Side-chain swaps in a nanobody against PTS fructose transporter subunit IIB

The target, from subunit IIB of a Bacillaceae PTS fructose transporter: MKQFKVLSICGSGTVTSTMVAEKVKEEMALRGISLTTNTGKPTEALSLAQTGQYDVVVHTSPLPEGDYGIPRISSISCLTGIGEEEFFDEVEETLKSLS

The starting nanobody: QVQLQESGGGLVQAGGSLRLSCAASGRTSALLIMGWFRQAPGKEREFVATIMIVKGKTYYTDSVKGRFTISRDNAKNTVYLQMNSLKPDDTAVYYCAADTYRSPYYYRESAYYYWGQGTQVTVSS

Backbone model:
Amino acid sequence: MKQFKVLSICGSGTVTSTMVAEKVKEEMALRGISLTTNTGKPTEALSLAQTGQYDVVVHTSPLPEGDYGIPRISSISCLTGIGEEEFFDEVEETLKSLS
Amino acid sequence: QVQLQESGGGLVQAGGSLRLSCAASGRTSALLIMGWFRQAPGKEREFVATIMIVKGKTYYTDSVKGRFTISRDNAKNTVYLQMNSLKPDDTAVYYCAADTYRSPYYYRESAYYYWGQGTQVTVSS
């Protein structure tokens, strides 16, 4: 089973991006999807995406325009608590579409 | 990187139909939104229709609702615009657009990073 790599981007700092990353990892595991996570800031998101090391970006903040080469999904629901199920559904469906 | 190539444009009489295709190549699995814009002579480019790749939800500008249908062939990474009941006012260059982020502002050009070269649609009276 492929283990996906997820990049978590938050503008408010490492604690928030780590919390989002942990929520995504835990929920995908419950859905049978194994992944690892790394965190980053919005200003480095494009360059990190372009390394080819990640399968998807989840982000709570706007990202710069550019050729990301991987899907980008808003994770603001993890901060607000509103619409989290729909967010996790989108992450799951997106990851499954990559294979 | 993603490349988009439109096809299917042409000359058609009013009341007729055309189907446009947009073939995506490159890292197409990264795309979360694909859509169509058009630019008539002397006018600004305007939103026509878009489809959300994962959930399949579609949106249309008011002037084409009921006449145009956007759809996607997942196996071929191709998006279609079926245009029925065409009017002279539909005459334009039609552009395919796509992005790796599903923006809530899908009707804006700024929501899309990748663009095709355009295909001409001419509707004669």

The site on the target comprised a loop from Glu65 to Pro71, the strand residues His59 and Arg72 to Ser74, and a helical face bearing Glu90, Glu93, Thr94, Ser97 and Leu98. Numbering is sequential along each chain and follows no antibody scheme. All structures, and all gains or losses in binding, were computed rather than measured.

At the start, the nanobody's first binding loop, CDR1, lay along target Gly69 to Pro71, and CDR2 met target Glu93. CDR3 reached target His59, Gly66, Asp67, Ile70, Arg72 and Glu90. Each variant was made from the baseline, meaning the best design up to that point.

1. The predicted effect of Arg102→Phe was much weaker binding. In CDR3, Arg102 had formed a salt bridge with target Glu90, which an uncharged ring cannot do. The variant could not be placed reliably on the target, so lost charge and added bulk both remained possible causes.

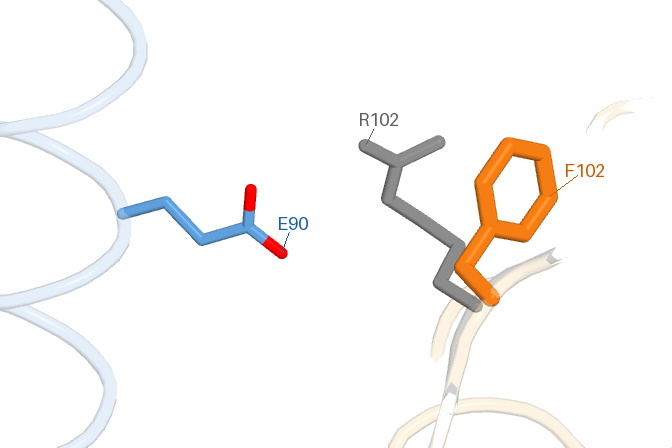
Arg102→Phe laid onto the earlier pose near target Glu90, with the old side chain gray, the new one orange and the target blue. These views use one predicted model apiece and draw its polar contacts as dashes; a bond that most other predictions lack is treated as absent in the text.

2. Upon Tyr101→Glu/Arg102→Ile, the complex was predicted to form more readily. CDR3's Tyr101 had rested against target His59 and Arg72; glutamate hydrogen-bonded to the histidine and formed a salt bridge with the arginine. Binder Ile102 only grazed target Glu90, giving up the old salt bridge. The new polar contacts plausibly outweighed that loss, although neither swap was tested alone. Both entered the baseline.

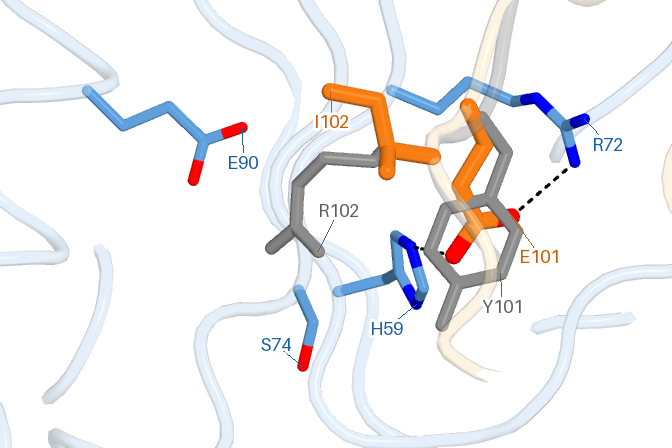
Tyr101→Glu/Arg102→Ile with target His59, Arg72, Ser74 and Glu90.

3. Summed up briefly, the prediction for Arg27→Ile/Tyr114→Asp was far worse. Arg27 in CDR1 had hydrogen-bonded to the backbone of target Gly69, while Tyr114 in CDR3 had lain against target Asp67 and hydrogen-bonded to it. No trustworthy complex emerged. Isoleucine's side chain cannot hydrogen-bond, and aspartate might repel target Asp67, so either could have contributed.

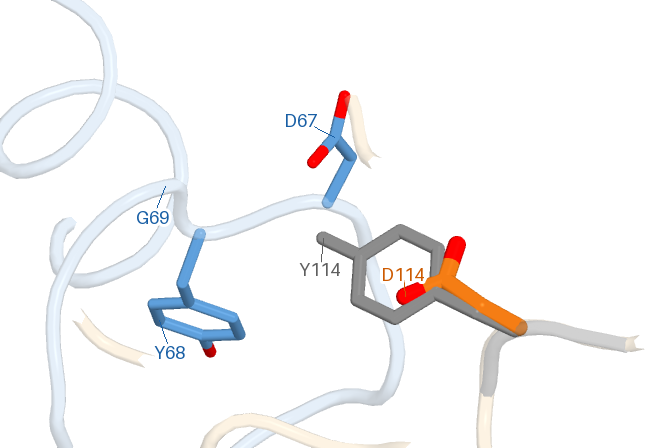
Tyr114→Asp laid onto the earlier pose, with target Asp67, Tyr68 and Gly69.

4. The binder bearing Thr100→Asp/Tyr114→Asn was expected to stick far less well than the baseline. CDR3's Thr100 had touched target Ile70 and hydrogen-bonded to target Arg72. Aspartate lacks threonine's methyl group, and asparagine lacks the ring that had covered target Asp67. Lost packing was thus a reasonable guess, but the variant's position was too uncertain to confirm it.

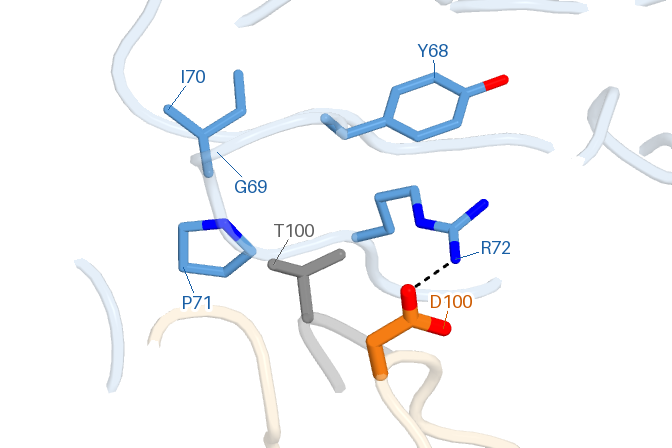
Thr100→Asp with target Tyr68, Gly69, Ile70, Pro71 and Arg72.

5. With Tyr113→Gly/Tyr114→Val, the nanobody was modelled as binding far less avidly. These neighboring CDR3 tyrosines had together covered target Gly66 and Asp67, and without them no convincing arrangement was found. Broad rings can lie across an exposed loop, whereas valine offers little reach and glycine has no side chain.

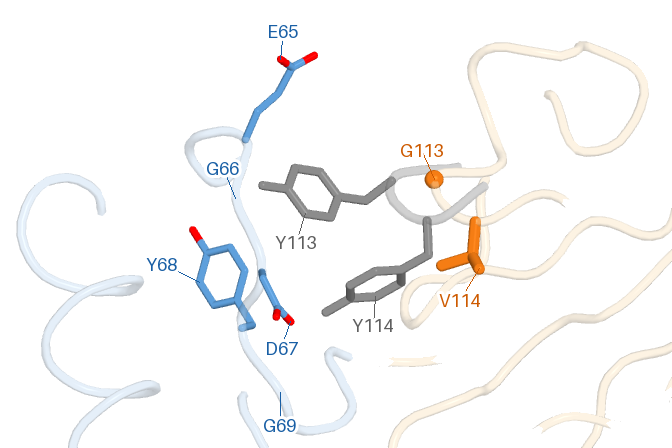
Tyr113→Gly/Tyr114→Val with target Glu65 through Gly69.

6. The binder was changed by Leu32→Glu, and what followed was a severe impairment of predicted binding. Leu32 in CDR1 had sat against target Pro71, a natural pairing of nonpolar groups. The variant lacked a dependable binding geometry, perhaps because a proline ring offers a carboxylate nothing in exchange for the water it must shed.

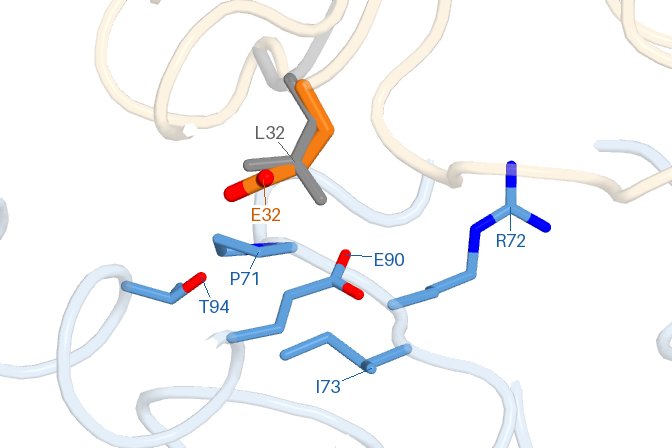
Leu32→Glu with target Pro71, Arg72, Ile73, Glu90 and Thr94.

7. The computed effect of Ser29→Ile/Ile102→Phe was much weaker binding. CDR1's Ser29 had only brushed target Pro71 and Leu98, as binder Ile102 had brushed target Glu90. With so little contact to lose, crowding by larger side chains seemed plausible, though no reliable structure showed it. Phenylalanine at 102 had now accompanied two setbacks, but its share in this one was unknown.

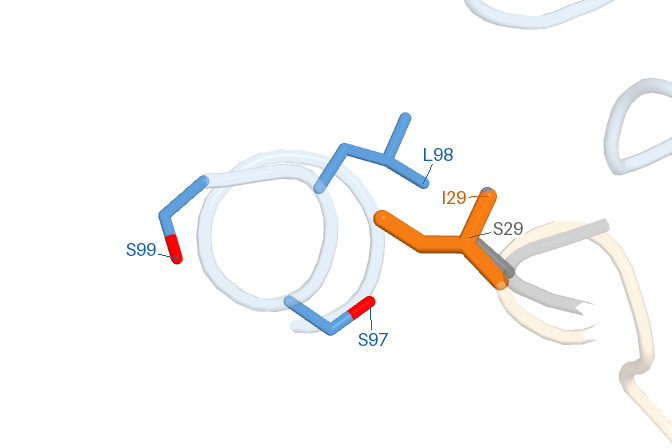
Ser29→Ile with target Ser97, Leu98 and Ser99.

8. Upon Arg27→Asp/Thr100→Ser, the complex was expected to form less readily. Binder Asp27 still touched target Gly69, but lost the hydrogen bond and brought a negative charge near target Asp67. Binder Ser100 kept the hydrogen bonds to target Arg72 while losing the packing against target Ile70. Repulsion was a plausible cause, though it could not be separated from those losses.

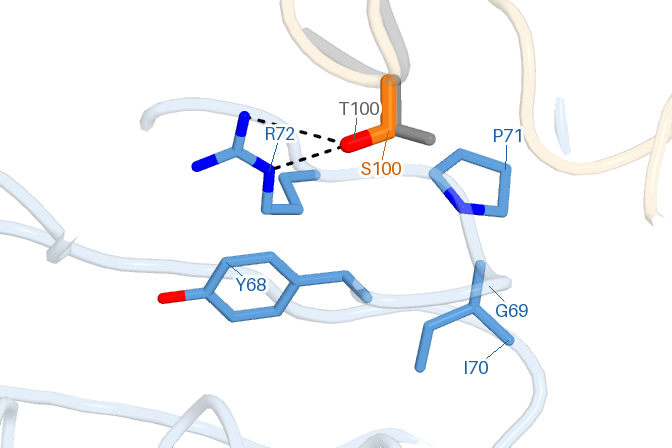
Thr100→Ser with target Tyr68 through Arg72.

9. In short, Asp99→Asn was predicted to be far worse. CDR3's Asp99 had made a salt bridge with target Arg72, and asparagine retained only a hydrogen bond. Because these side chains are nearly the same size and shape, this swap pointed fairly directly to the value of the negative charge.

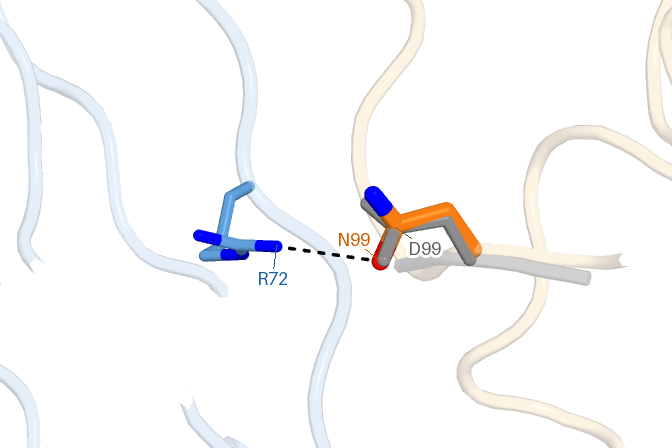
Asp99→Asn with target Arg72.

10. The binder bearing Arg27→Leu/Asp99→Glu was computed to stick much more poorly than the baseline. Leucine could not reproduce the side-chain hydrogen bond to target Gly69. Glutamate preserved the charge that had paired with target Arg72, but its extra length may have spoiled the fit. The complex was too uncertain to distinguish these explanations.

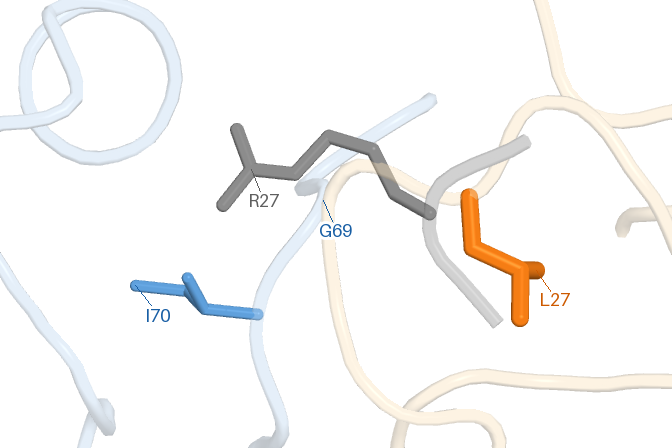
Arg27→Leu laid onto the earlier pose, with target Gly69 and Ile70.

11. With Arg27→His/Glu101→Tyr, the nanobody was predicted to bind less avidly. Binder His27 scarcely reached target Gly69. The restored Tyr101 again leaned on target His59 and Arg72, without glutamate's hydrogen bond or salt bridge. This fitted a preference for glutamate at 101, although the loss in CDR1 could also have mattered.

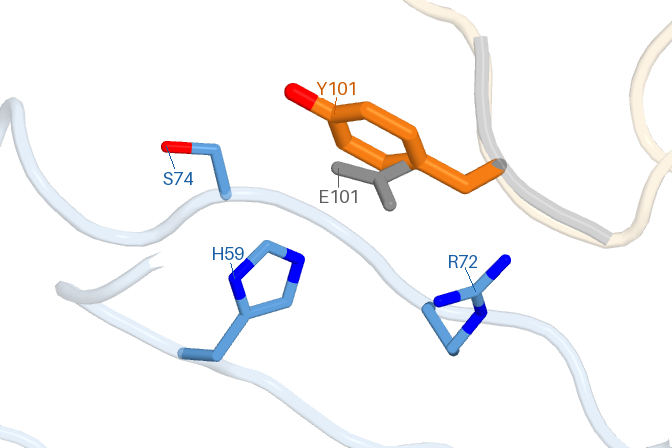
Glu101→Tyr with target His59, Arg72 and Ser74.

12. The binder was changed by Met52→Glu, and what followed was an enhancement of modelled binding. At this CDR2 position, neither residue made a persistent contact with the target, so the contacts did not explain the gain. Glu52 was carried forward with Glu101 and Ile102.

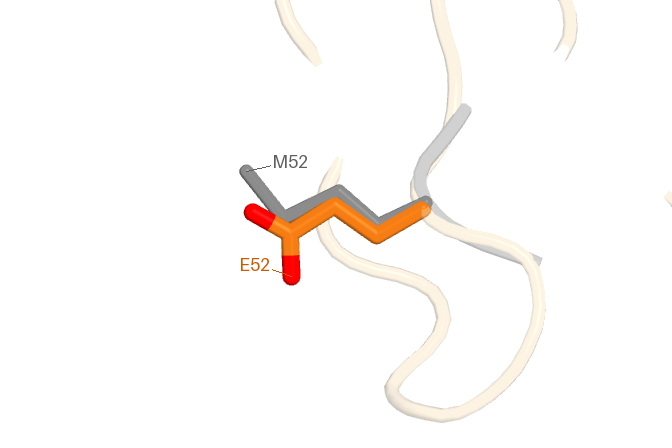
Met52→Glu, with no target residue close enough to be drawn.

13. The predicted effect of Ser110→Thr was that binding became neither stronger nor weaker. Both side chains at this CDR3 position merely skimmed target Glu65, so the added methyl group apparently had little to engage or disturb. The baseline kept serine.

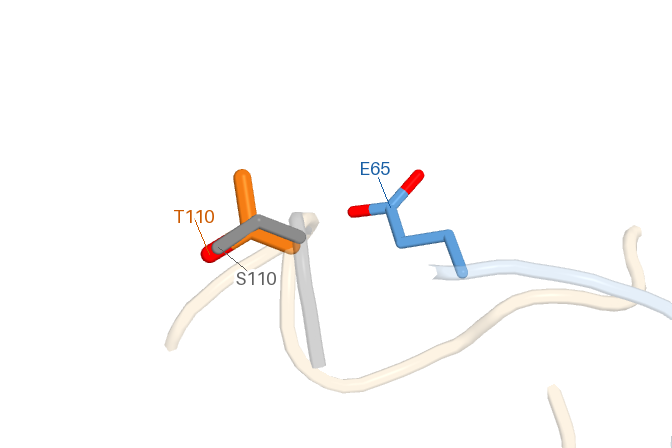
Ser110→Thr with target Glu65.

14. Upon Tyr113→Arg, the complex was predicted to form far less readily. A positive charge might have seemed suited to the acidic target loop, yet the variant had no credible placement. Tyrosine had lain against target Gly66 and Asp67, and the result suggested that complementary charge could not replace the fit of its ring.

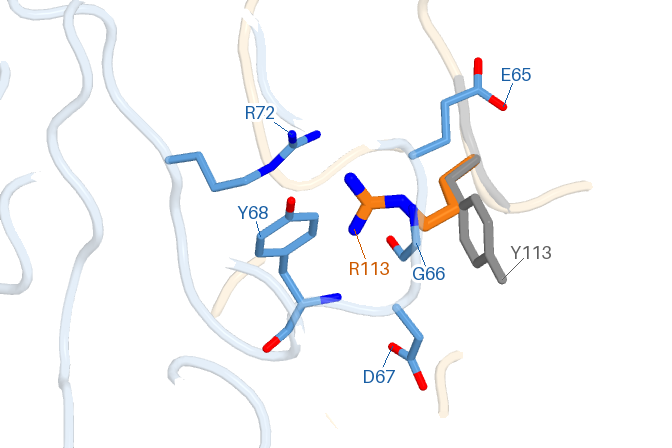
Tyr113→Arg laid onto the earlier pose, with target Glu65 through Tyr68 and Arg72.

15. Put briefly, the computed verdict on Leu32→Asn/Tyr113→Ser was far worse. Small polar groups replaced the leucine on target Pro71 and the ring on target Gly66 and Asp67, and the binding geometry was left unresolved. Both binder positions had already been sensitive to single swaps, so packing may have suffered at either.

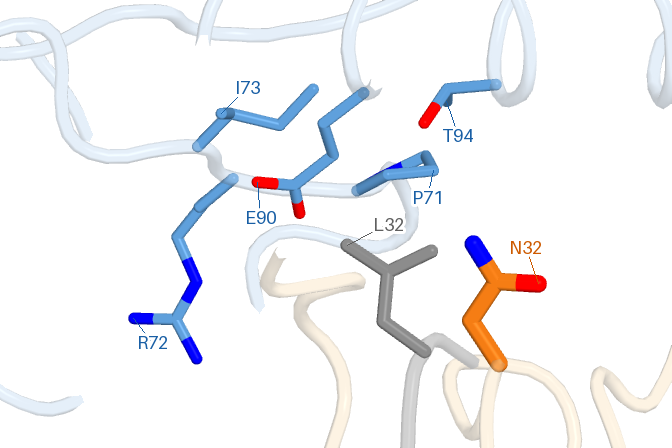
Leu32→Asn with target Pro71, Arg72, Ile73, Glu90 and Thr94.

16. The binder bearing Val54→Leu/Thr100→Ser was expected to stick better than the baseline. In CDR2, Val54 had touched only target Glu93, whereas leucine also reached Thr94 and Ser97 on that helix. Binder Ser100 kept the hydrogen bonds to target Arg72 but no longer rested on target Ile70, and binder Arg27 lost its hydrogen bond to target Gly69. Broader helix contact may have paid for these losses, though leucine was never tested alone. Both swaps joined the baseline.

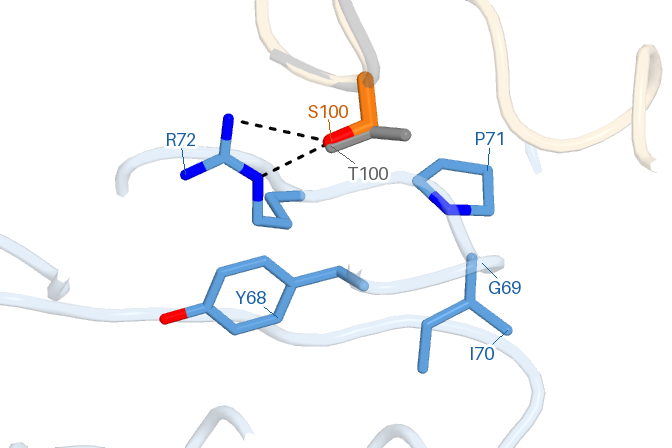
Thr100→Ser with target Tyr68, Gly69, Ile70, Pro71 and Arg72.

17. With Tyr114→Lys, the nanobody was modelled as binding much less avidly. Despite its positive charge, lysine made no lasting contact with Asp67 or any other target residue. Binder Gln1, in the framework, also lost its backbone hydrogen bond to that aspartate. Binder Tyr113 gained a hydrogen bond to it, which apparently did not compensate.

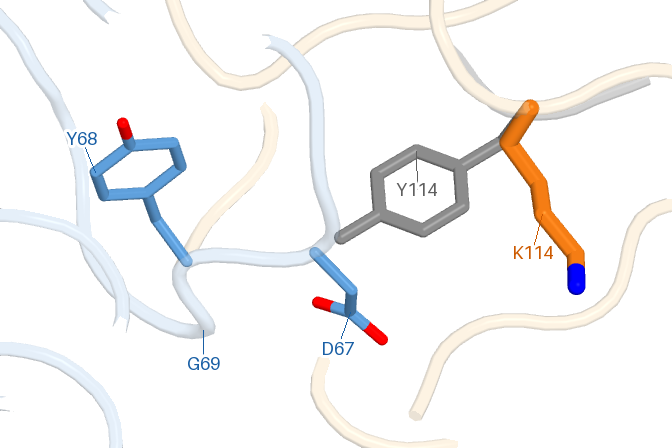
Tyr114→Lys with target Asp67, Tyr68 and Gly69.

18. The binder was changed by Leu32→Tyr, and a large impairment of predicted binding followed. Aromatic rings often pair well with proline, but replacing the leucine on target Pro71 left no well-defined complex. Taken with the glutamate result, this suggested a spot suited to a nonpolar side chain of moderate size.

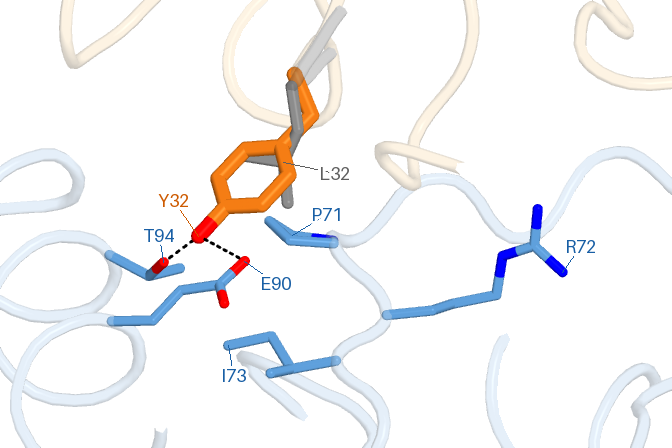
Leu32→Tyr with target Pro71, Arg72, Ile73, Glu90 and Thr94.

19. The expected effect of Arg27→Asn/Tyr114→Trp was much weaker binding. Binder Asn27 regained a hydrogen bond to the backbone of target Gly69, where arginine had only been resting. Binder Trp114 still lay against target Asp67 but lacked tyrosine's hydrogen bond. This hinted that the hydroxyl mattered as well as the ring, although the paired swaps prevented a firm attribution.

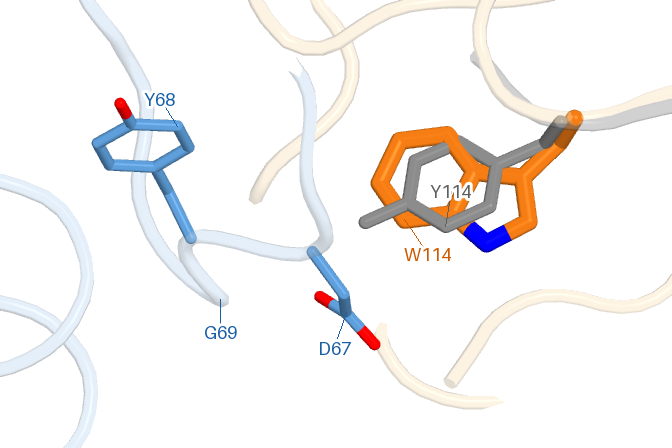
Tyr114→Trp with target Asp67, Tyr68 and Gly69.

The best design overall was variant 16: QVQLQESGGGLVQAGGSLRLSCAASGRTSALLIMGWFRQAPGKEREFVATIEILKGKTYYTDSVKGRFTISRDNAKNTVYLQMNSLKPDDTAVYYCAADSEISPYYYRESAYYYWGQGTQVTVSS

It carried Met52→Glu/Val54→Leu/Thr100→Ser/Tyr101→Glu/Arg102→Ile. Its predicted binding was far better than that of the starting nanobody, and its interface was modelled with confidence.

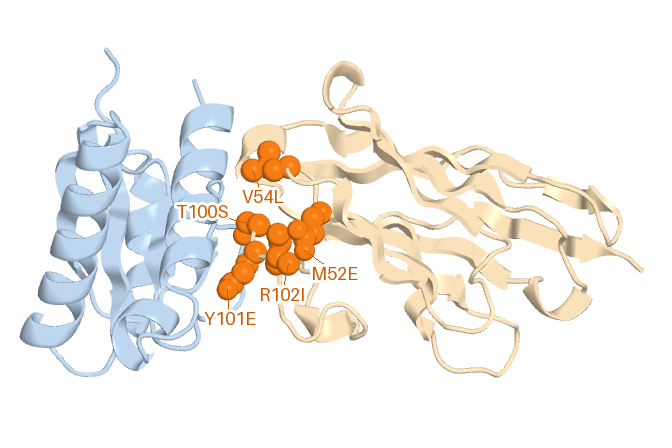
The whole final complex, with the target pale blue, the binder pale orange and side chains that differ from the start as orange spheres.

The predictions favored a binder that met target Arg72 with acidic side chains. Binder Asp99 and Glu101 both formed salt bridges with it, and Glu101 also hydrogen-bonded to target His59. Between them, a small hydroxyl-bearing residue at 100, serine or threonine, preserved the hydrogen bonds to that arginine.

Along the target loop, they favored close packing: binder Leu32 against target Pro71, and binder Tyr113 and Tyr114 over target Gly66 and Asp67, with Tyr114 also donating a hydrogen bond. Binder Arg27 stayed beside target Gly69, though it was never swapped alone. Toward the target helix, the preferred design had leucine at 54 and isoleucine at 102, each gained as half of a pair. Glutamate at binder position 52 helped for reasons the contacts did not reveal.

The predictions argued against neutralizing binder Asp99, placing phenylalanine at 102, putting an acid or a large ring at 32, or replacing the tyrosines at 113 and 114, even with positive residues that looked complementary to the target's acidic loop.